# Exploring a nanobody interface with a spore coat protein U/FanG domain

The starting design is a 117-residue nanobody that sits against a spore coat protein U/FanG domain-containing protein from unclassified Betaproteobacteria. Every structure and binding effect described here is a computer prediction, not a measurement.

Target sequence, possibly one domain of the protein: MIRYFTKAAFFVASTFASAAFSASCTVSAPTLNFGSYDPLSFTANDSSTNIVVTCSRTVTTGTENVSYSLSLSAGTGTFSARTMLRGATPLIYNLYTTALRDAASVWGDGTGGSITLSASLRPLNASFSTRTANHALYGRIAPRQDVPVGAYAASVVLTINY

Starting nanobody: QVQLQESGGGLVQAGGSLRLSCAASGSNFSDYVMGWYRQAPGKQRELVAVIAGEVTNYADSVKGRFTISRDNAKNTVYLQMDSLRPEDTAVYYCNARTLRGGYKSYWGQGTQVTVSS

This is the structural model for those sequences.
Amino acid sequence: MIRYFTKAAFFVASTFASAAFSASCTVSAPTLNFGSYDPLSFTANDSSTNIVVTCSRTVTTGTENVSYSLSLSAGTGTFSARTMLRGATPLIYNLYTTALRDAASVWGDGTGGSITLSASLRPLNASFSTRTANHALYGRIAPRQDVPVGAYAASVVLTINY
Amino acid sequence: QVQLQESGGGLVQAGGSLRLSCAASGSNFSDYVMGWYRQAPGKQRELVAVIAGEVTNYADSVKGRFTISRDNAKNTVYLQMDSLRPEDTAVYYCNARTLRGGYKSYWGQGTQVTVSS
């Protein structure tokens, strides 16, 4: 279960050449399902989902350029070892910006060895007052964890900064 | 790799308290999911408490009586055990888990806790 934070970037400029420009961005709230976990498998349990970023201009004149970063909280673990929980029992997993799911691509907040994901949208203008972007979120549950049967769940905070 | 050494076990009367310590050698201690497990004679090892980052979780049988904490500067995790019962008698094991360099799980040698009625 992933929770969301959205911040709108606002500006105000008191210049003769420009008006206040602001865009409003939202992110979709994906669920990442890993399905069944076999503690006897030597193969990691991999899954992925898609995050959709949608930004809309809030003024009707000019062109707006939007760049943003996406960060994920550690949730109930660390960026080196996120946990899903069933009661007190942890199941170790992590979240990644790439399908390689390597240590260099741990998706977090830029601390603890993690990285954020940065992107730019194509300009917002009269013809395209709304733009979207898709960002794959890759997950991996580590193999060979001796854990009881049951449902394991995690919640992380997704933040967009623009 | 990491080596774990528990200490602080012993004999205590029911209702008493003990504090267990687990010293970890090696780097990156703050990245580990640390836990305490226990094994009573004839029983399987069971989870007592876990700490991951700043988040703590406890087995139902010890909630409100036991407190797990960590000191990253000292590479040490603690288990404060209050209101001890004879049913808490067991060998207590420290565990460290990480994904750094792939999944790894390390265990200490254990420390005996005996609670007399």
């Amino acid at each position: 279960m992933i929770r969301y934070f959205t911040k709108a970037a606002f500006f105000v400029a008191s210049t003769f050449a420009s008006a206040a420009f602001s865009a409003s961005c939202t992110v979709s709230a994906p669920t990442l399902n890993f399905g069944s976990y076999d503690p006897l498998s030597f193969t990691a349990n991999d899954s992925s989902t898609n995050i959709v970023v949608t930004c809309s201009r809030t003024v009707t004149t000019g062109t707006e350029n939007v760049s943003y970063s996406l960060s994920l909280s550690a949730g109930t673990g660390t960026f080196s070892a996120r946990t899903m929980l069933r009661g007190a029992t942890p199941l170790i997993y992590n979240l990644y910006t790439t399908a390689l799911r390597d240590a260099a691509s741990v998706w977090g907040d830029g601390t603890g060895g993690s990285i954020t994901l940065s992107a730019s949208l194509r300009p917002l203008n009269a013809s395209f007052s709304t733009r979207t972007a898709n960002h794959a979120l890759y997950g991996r549950i580590a193999p060979r964890q001796d854990v009881p049967v049951g449902a394991y769940a995690a919640s992380v905070v997704l933040t967009i900064n623009y | 790799q990491v080596q774990l050494q528990e200490s602080g076990g012993g004999l205590v009367q029911a209702g008493g308290s003990l504090r267990l310590s687990c010293a970890a050698s090696g780097s990156n201690f703050s990245d580990y999911v640390m836990g305490w497990y226990r094994q009573a004679p004839g029983k399987q090892r069971e989870l007592v408490a876990v700490i991951a980052g700043e988040v703590t979780n406890y087995a139902d049988s010890v909630k409100g009586r036991f407190t797990i904490s960590r000191d990253n500067a000292k590479n040490t995790v603690y288990l404060q055990m209050d209101s001890l019962r004879p049913e808490d008698t067991a060998v207590y094991y420290c565990n460290a888990r990480t994904l750094r360099g792939g999944y790894k799980s390390y265990w200490g040698q254990g420390t005996q806790v005996t609670v007399s009625s």

Positions are numbered sequentially along each chain, without an antibody numbering scheme. The binder's CDR1 meets target T78, S80 and I92. CDR2 and framework residue L47 cover target T76, G77 and the stretch from A88 to P90. CDR3 reaches target S80, A81, the strand from I92 to N94, and loop residues A142 and Q145. Each variant is made from the baseline, the best design up to that point, and compared with it.

## 1. Positions 58 and 103

The first variant changes Y to P at position 58 and Y to R at position 103. Binder Y58 only grazes target A88, while Y103 rests against target I92, A142 and Q145.

The pair is predicted to be strongly deleterious, and no reliable binding mode emerges. Proline may strain the backbone, or arginine's charge may suit the partly nonpolar patch poorly.

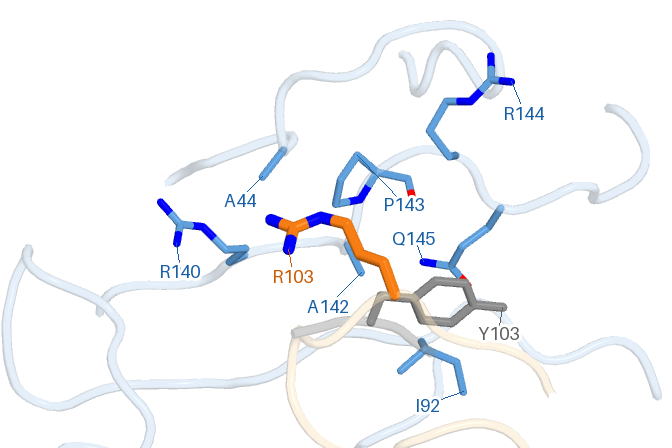
Y to R at position 103, overlaid on the baseline pose near target I92, A142 and Q145, with the old side chain gray, the new one orange and target residues blue. Here and below, any dashes link polar atoms that lie close in one sampled model; a bond that most other predictions lack is treated as absent in the text.

## 2. Positions 31 and 52

Next come D to S at position 31 and A to Y at position 52. Binder D31 hydrogen-bonds to target S80 and has a backbone hydrogen bond with T78. Binder A52 lies against target G77.

This variant ranks far lower and cannot be placed with confidence. A tyrosine may be too large so close to the target's backbone, though the serine could also contribute.

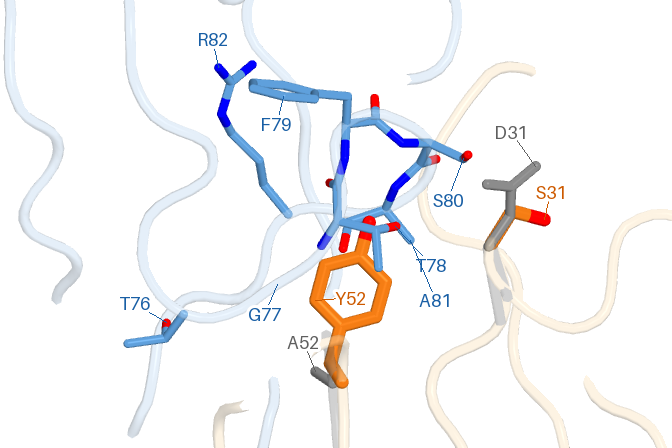
A to Y at position 52 and D to S at position 31, overlaid on the baseline pose beside target T76 to R82.

## 3. Positions 50 and 58

Here the substitutions are V to H at position 50 and Y to M at position 58. The valine touches target P90, and the tyrosine brushes target A88.

The modelled interface deteriorates sharply, leaving the binder's position uncertain. A larger, polar histidine may fit badly against the proline ring, but its effect cannot be separated from the methionine's.

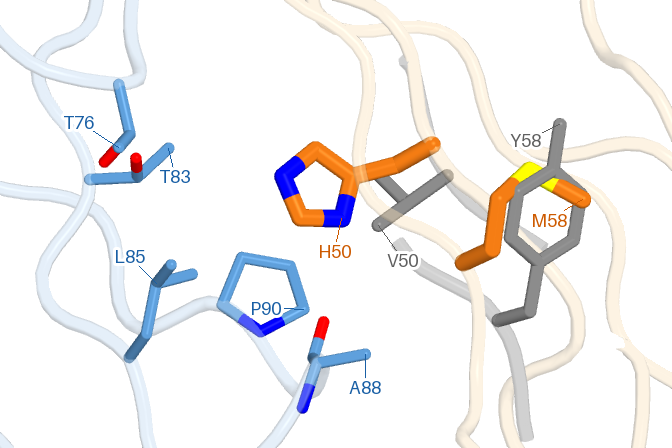
V to H at position 50 and Y to M at position 58, with target L85, A88 and P90.

## 4. Positions 33 and 58

This variant pairs V to S at position 33 with Y to F at position 58. Binder V33 contacts target I92, and Y58 sits at the edge of target A88.

It comes out far behind in the prediction, without a dependable docked structure. Phenylalanine removes only a hydroxyl, so the loss of valine's nonpolar surface is the likelier, though unproven, cause.

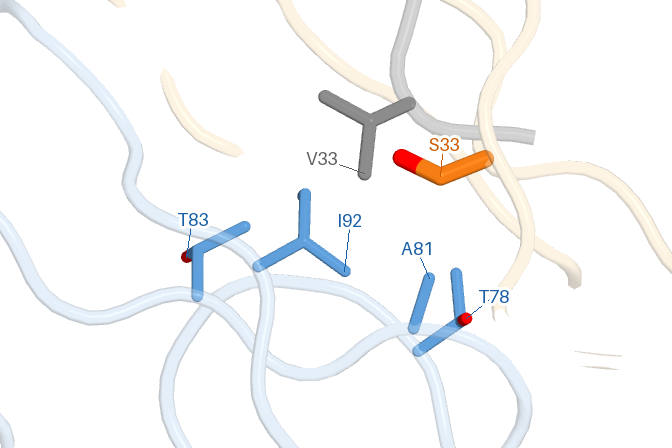
V to S at position 33, with target A81, T83 and I92.

## 5. Positions 58 and 103

Now the changes are Y to N at position 58 and Y to L at position 103. The old tyrosines respectively skim target A88 and lean on target I92, A142 and Q145.

The variant is inferior by the score. Both new residues keep the same partners, although binder L99 loses touch with target N94. Leucine may cover the patch less well than a ring, but either substitution could be responsible.

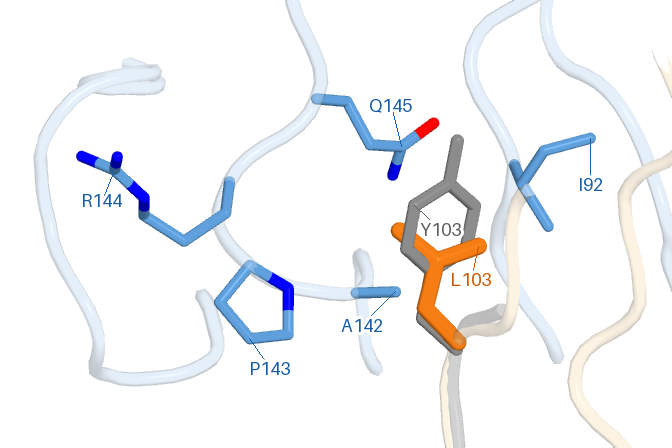
Y to L at position 103, with target I92, A142 and Q145.

## 6. Position 98

A single substitution follows, T to I at position 98 in CDR3. The threonine makes only glancing contact with target A81.

It is predicted to be strongly beneficial, and the variant becomes the baseline. I98 settles against target S80, as does binder R100. Binder L99 gives up target A81 but gains contact with A142 and a backbone hydrogen bond with N94. Isoleucine keeps threonine's branched shape while adding nonpolar bulk, which may seat the whole loop better.

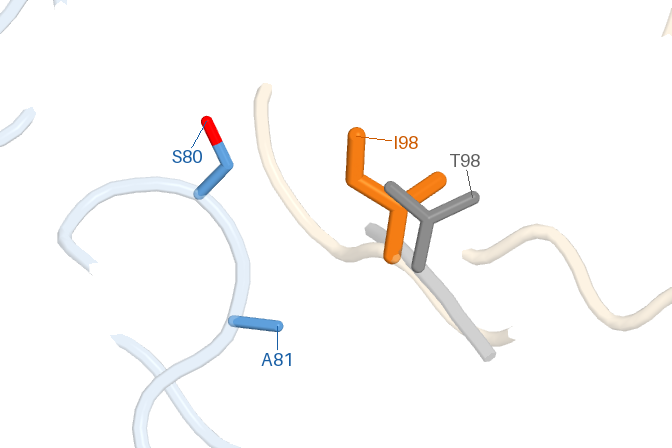
T to I at position 98, with target S80 and A81.

## 7. Position 33

This variant changes V to P at position 33. In the current baseline, the valine nestles among target A81, T83 and I92.

The design ranks much lower, and the prediction finds no convincing placement. Proline lacks both valine's branch and a backbone NH, so it may disturb the contact surface and the local fold.

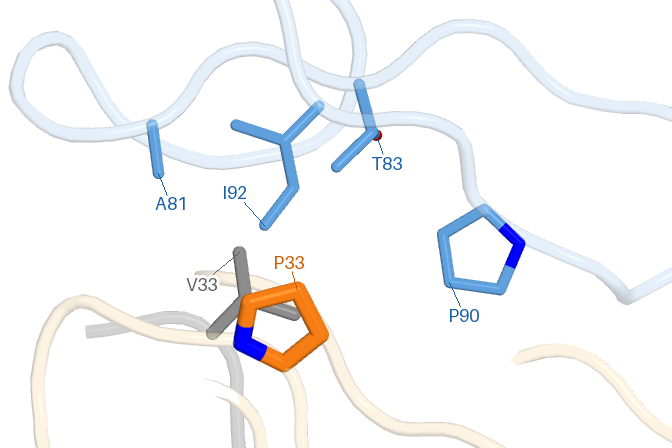
V to P at position 33, with target A81, T83, P90 and I92.

## 8. Positions 33 and 100

The substitutions are V to I at position 33 and R to Q at position 100. Binder V33 touches target A81, T83 and I92. Binder R100 hydrogen-bonds to target S80 and to the backbone of target A103, G112 and G113, and has a backbone hydrogen bond with target Y96.

The modelled interface deteriorates substantially. I33 retains only target A81. Q100 still engages target S80, Y96 and A103, but loses the hydrogen bonds to the backbone of A103, G112 and G113. Glutamine probably lacks the reach and hydrogen-bond donors of arginine, and the larger isoleucine may add to the cost.

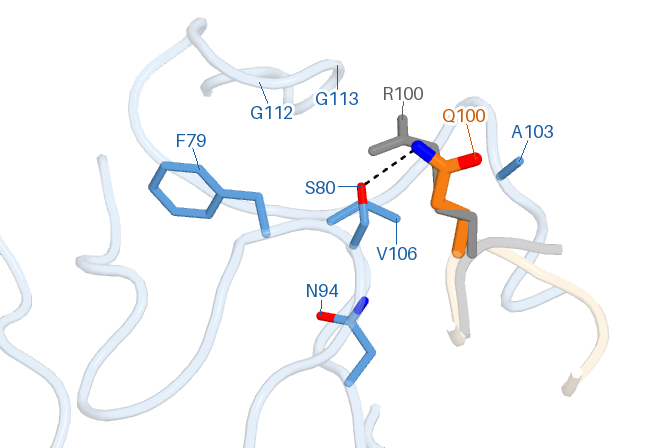
R to Q at position 100, with target S80, A103, G112 and G113.

## 9. Positions 97 and 99

Within CDR3, this variant changes R to L at position 97 and L to W at position 99. Binder R97 touches target I92. Binder L99 lies across target I92, Y93, N94 and A142, with backbone hydrogen bonds involving S80 and N94.

The combination is far inferior by the score and yields no trustworthy complex. Tryptophan may overfill the site, or position 97 may need a longer, charged side chain.

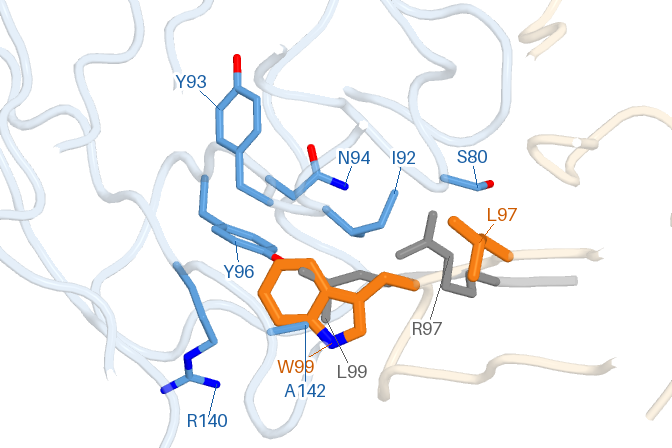
L to W at position 99 and R to L at position 97, with target I92, Y93, N94 and A142.

## 10. Positions 31 and 57

Next are D to L at position 31 and N to H at position 57. Binder D31 touches target S80 and has its backbone hydrogen bond with T78, while N57 meets target A88.

The pair is predicted to be neutral, so the baseline stays. L31 preserves both interactions, and H57 reaches target L85 as well as A88. The aspartate's charge appears dispensable, perhaps because the bond to T78 involves the backbone.

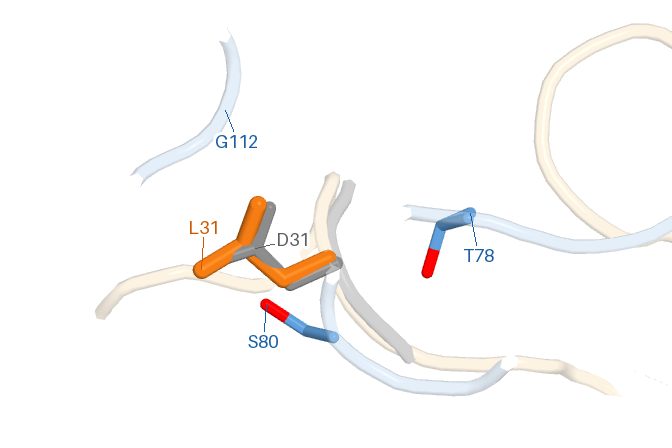
D to L at position 31, with target T78, S80 and G112.

## 11. Positions 97 and 99

This variant changes R to K at position 97 and L to F at position 99. The arginine contacts target I92, and the leucine spans target I92 to N94 and A142.

It comes out ahead in the prediction, and both substitutions are carried forward. K97 still touches target I92. F99 keeps leucine's contacts and backbone hydrogen bonds and also reaches target R140. Binder R100 gains target V106, while binder V33 and V50 lose target I92 and P90, respectively. The phenyl ring plausibly fills the site more fully, though lysine may share the credit.

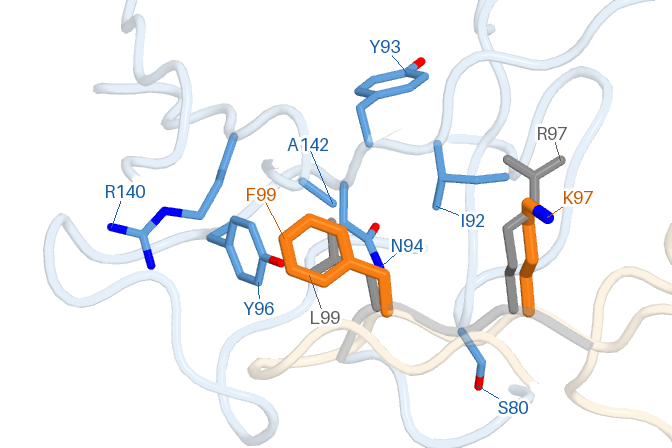
L to F at position 99 and R to K at position 97, with target I92, Y93, N94, R140 and A142.

## 12. Positions 29 and 105

Here the changes are F to V at position 29 and S to N at position 105. Neither original residue touches the target consistently.

The variant ranks higher and becomes the baseline. The new residues make no lasting contact either, but binder V33 and V50 regain target I92 and P90, while binder D31 loses target S80. Direct contacts do not explain the gain, which may come from a shift in the loops.

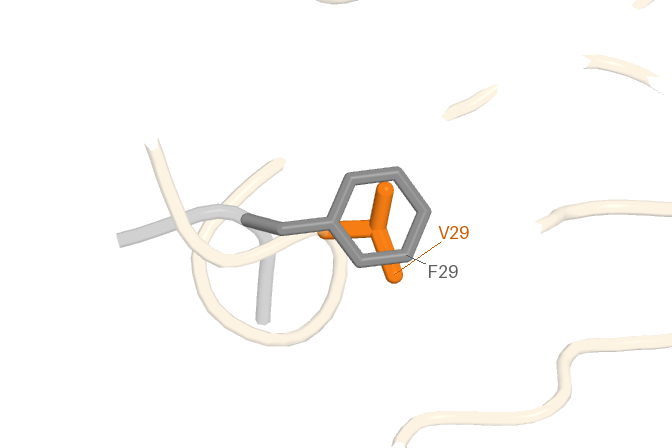
F to V at position 29, with no target residue close enough to draw.

## 13. Positions 55 and 103

The substitutions are V to F at position 55 and Y to V at position 103. Binder V55 sits against target T76, and Y103 against target I92, A142 and Q145.

Together they are predicted to be deleterious. F55 adds target L85, but V103 no longer reaches target A142. Binder V33, L47 and V50 also lose target A81, T89 and P90, respectively. Valine may be too small at 103, or the phenylalanine may nudge the binder out of position.

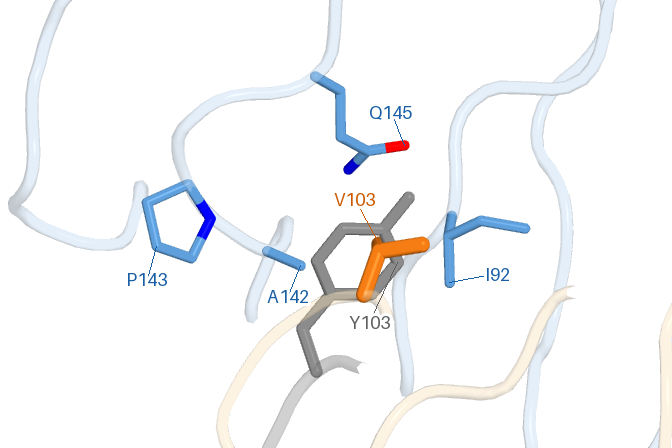
Y to V at position 103, with target I92, A142, P143 and Q145.

## 14. Positions 33 and 97

This variant combines V to E at position 33 with K to W at position 97. Both old residues contact target I92, and the valine also meets target A81 and T83.

It falls far behind in the prediction, with no clear binding arrangement. Burying a charge near I92 is probably costly, and tryptophan could crowd the same spot.

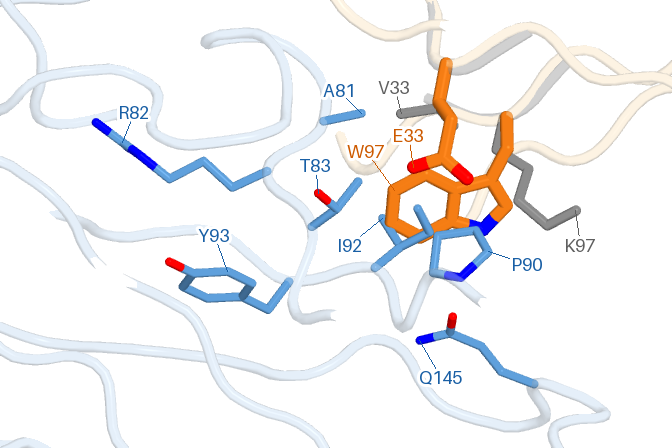
K to W at position 97 and V to E at position 33, overlaid on the baseline pose near target A81, T83 and I92.

## 15. Positions 50 and 57

In CDR2, the changes are V to G at position 50 and N to P at position 57. The valine touches target P90 and the asparagine target A88.

The design ranks about level, and the baseline is retained. G50 loses target P90, while P57 keeps target A88. Binder L47 loses target T89, and binder A52 trades its packing against target G77 for a hydrogen bond between their backbones. That bond may offset the lost contacts.

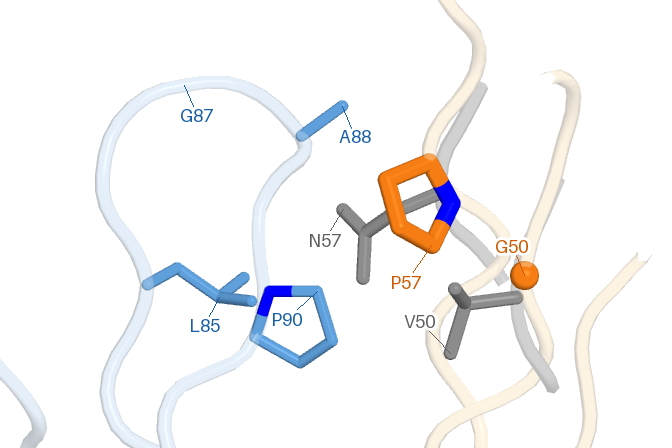
N to P at position 57 and V to G at position 50, with target L85, G87, A88 and P90.

## 16. Positions 32 and 57

This variant makes Y to F at position 32 and N to T at position 57. Binder Y32 lightly brushes target T78, and N57 rests on target A88.

The modelled interface is essentially no better or worse, so neither change is kept. F32 remains peripheral, and T57 adds a hydrogen bond to the backbone of target A88. Such a bond may do little more than replace one with water.

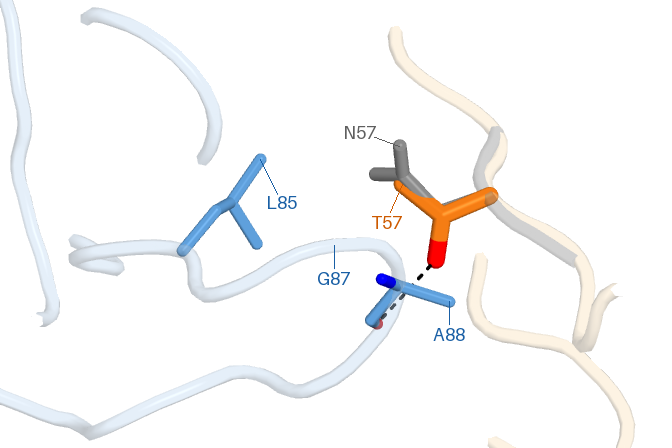
N to T at position 57, with target L85, G87 and A88.

## 17. Position 103

Here Y to L at position 103 is made alone. The tyrosine contacts target I92, A142 and Q145.

The variant is inferior by the score and is set aside. Leucine touches the same residues, so the contacts alone do not explain the drop. The broad, flat tyrosine may simply fit better, which would agree with variants 1, 5 and 13.

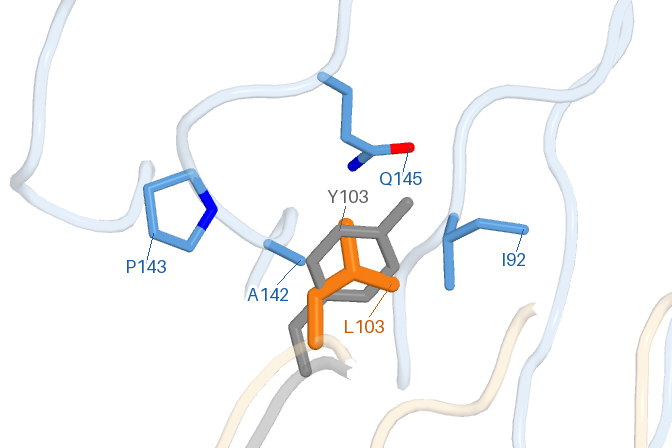
Y to L at position 103, with target I92, A142, P143 and Q145.

## What this target wants from a binder

The best design is variant 12, which ranks far above the start and has a confidently predicted interface. It carries F to V at position 29, R to K at 97, T to I at 98, L to F at 99 and S to N at 105.

Final nanobody: QVQLQESGGGLVQAGGSLRLSCAASGSNVSDYVMGWYRQAPGKQRELVAVIAGEVTNYADSVKGRFTISRDNAKNTVYLQMDSLRPEDTAVYYCNAKIFRGGYKNYWGQGTQVTVSS

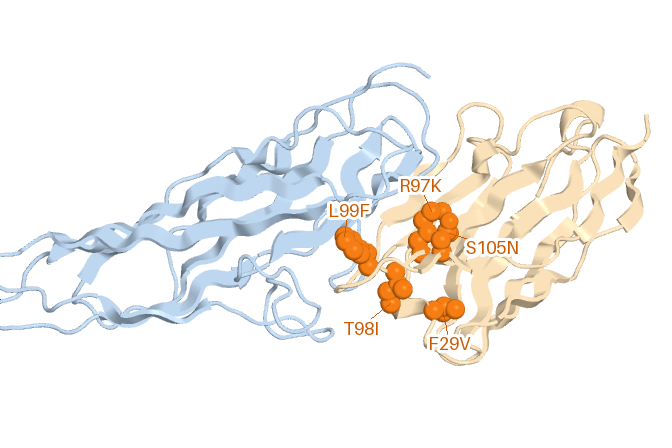
The final complex, with the target pale blue, the binder pale orange and the side chains that differ from the start as orange spheres.

The predictions favor an interface carried by CDR3, around target S80 and I92. The clearest gain comes from a branched, nonpolar isoleucine at binder position 98. Beside it, they favor phenylalanine at 99, lying across target I92 to N94, together with lysine at 97. Arginine at 100 suits the target's backbone around A103, G112 and G113, and tyrosine at 103 suits target I92, A142 and Q145. In CDR1, the compact valine at 33 is worth keeping, since every variant replacing it ranks far lower.

Binder positions 31 and 57 look more permissive, and extra contacts from 57 bring no net predicted gain in the pairs tried. The changes at 29 and 105 help as a pair, apparently indirectly.

The predictions argue most directly against proline at binder position 33 and leucine at 103. With less certainty, because these came in pairs, they also disfavor shortening R100, placing tryptophan at 97 or 99, and adding bulky rings at 50, 52 or 55.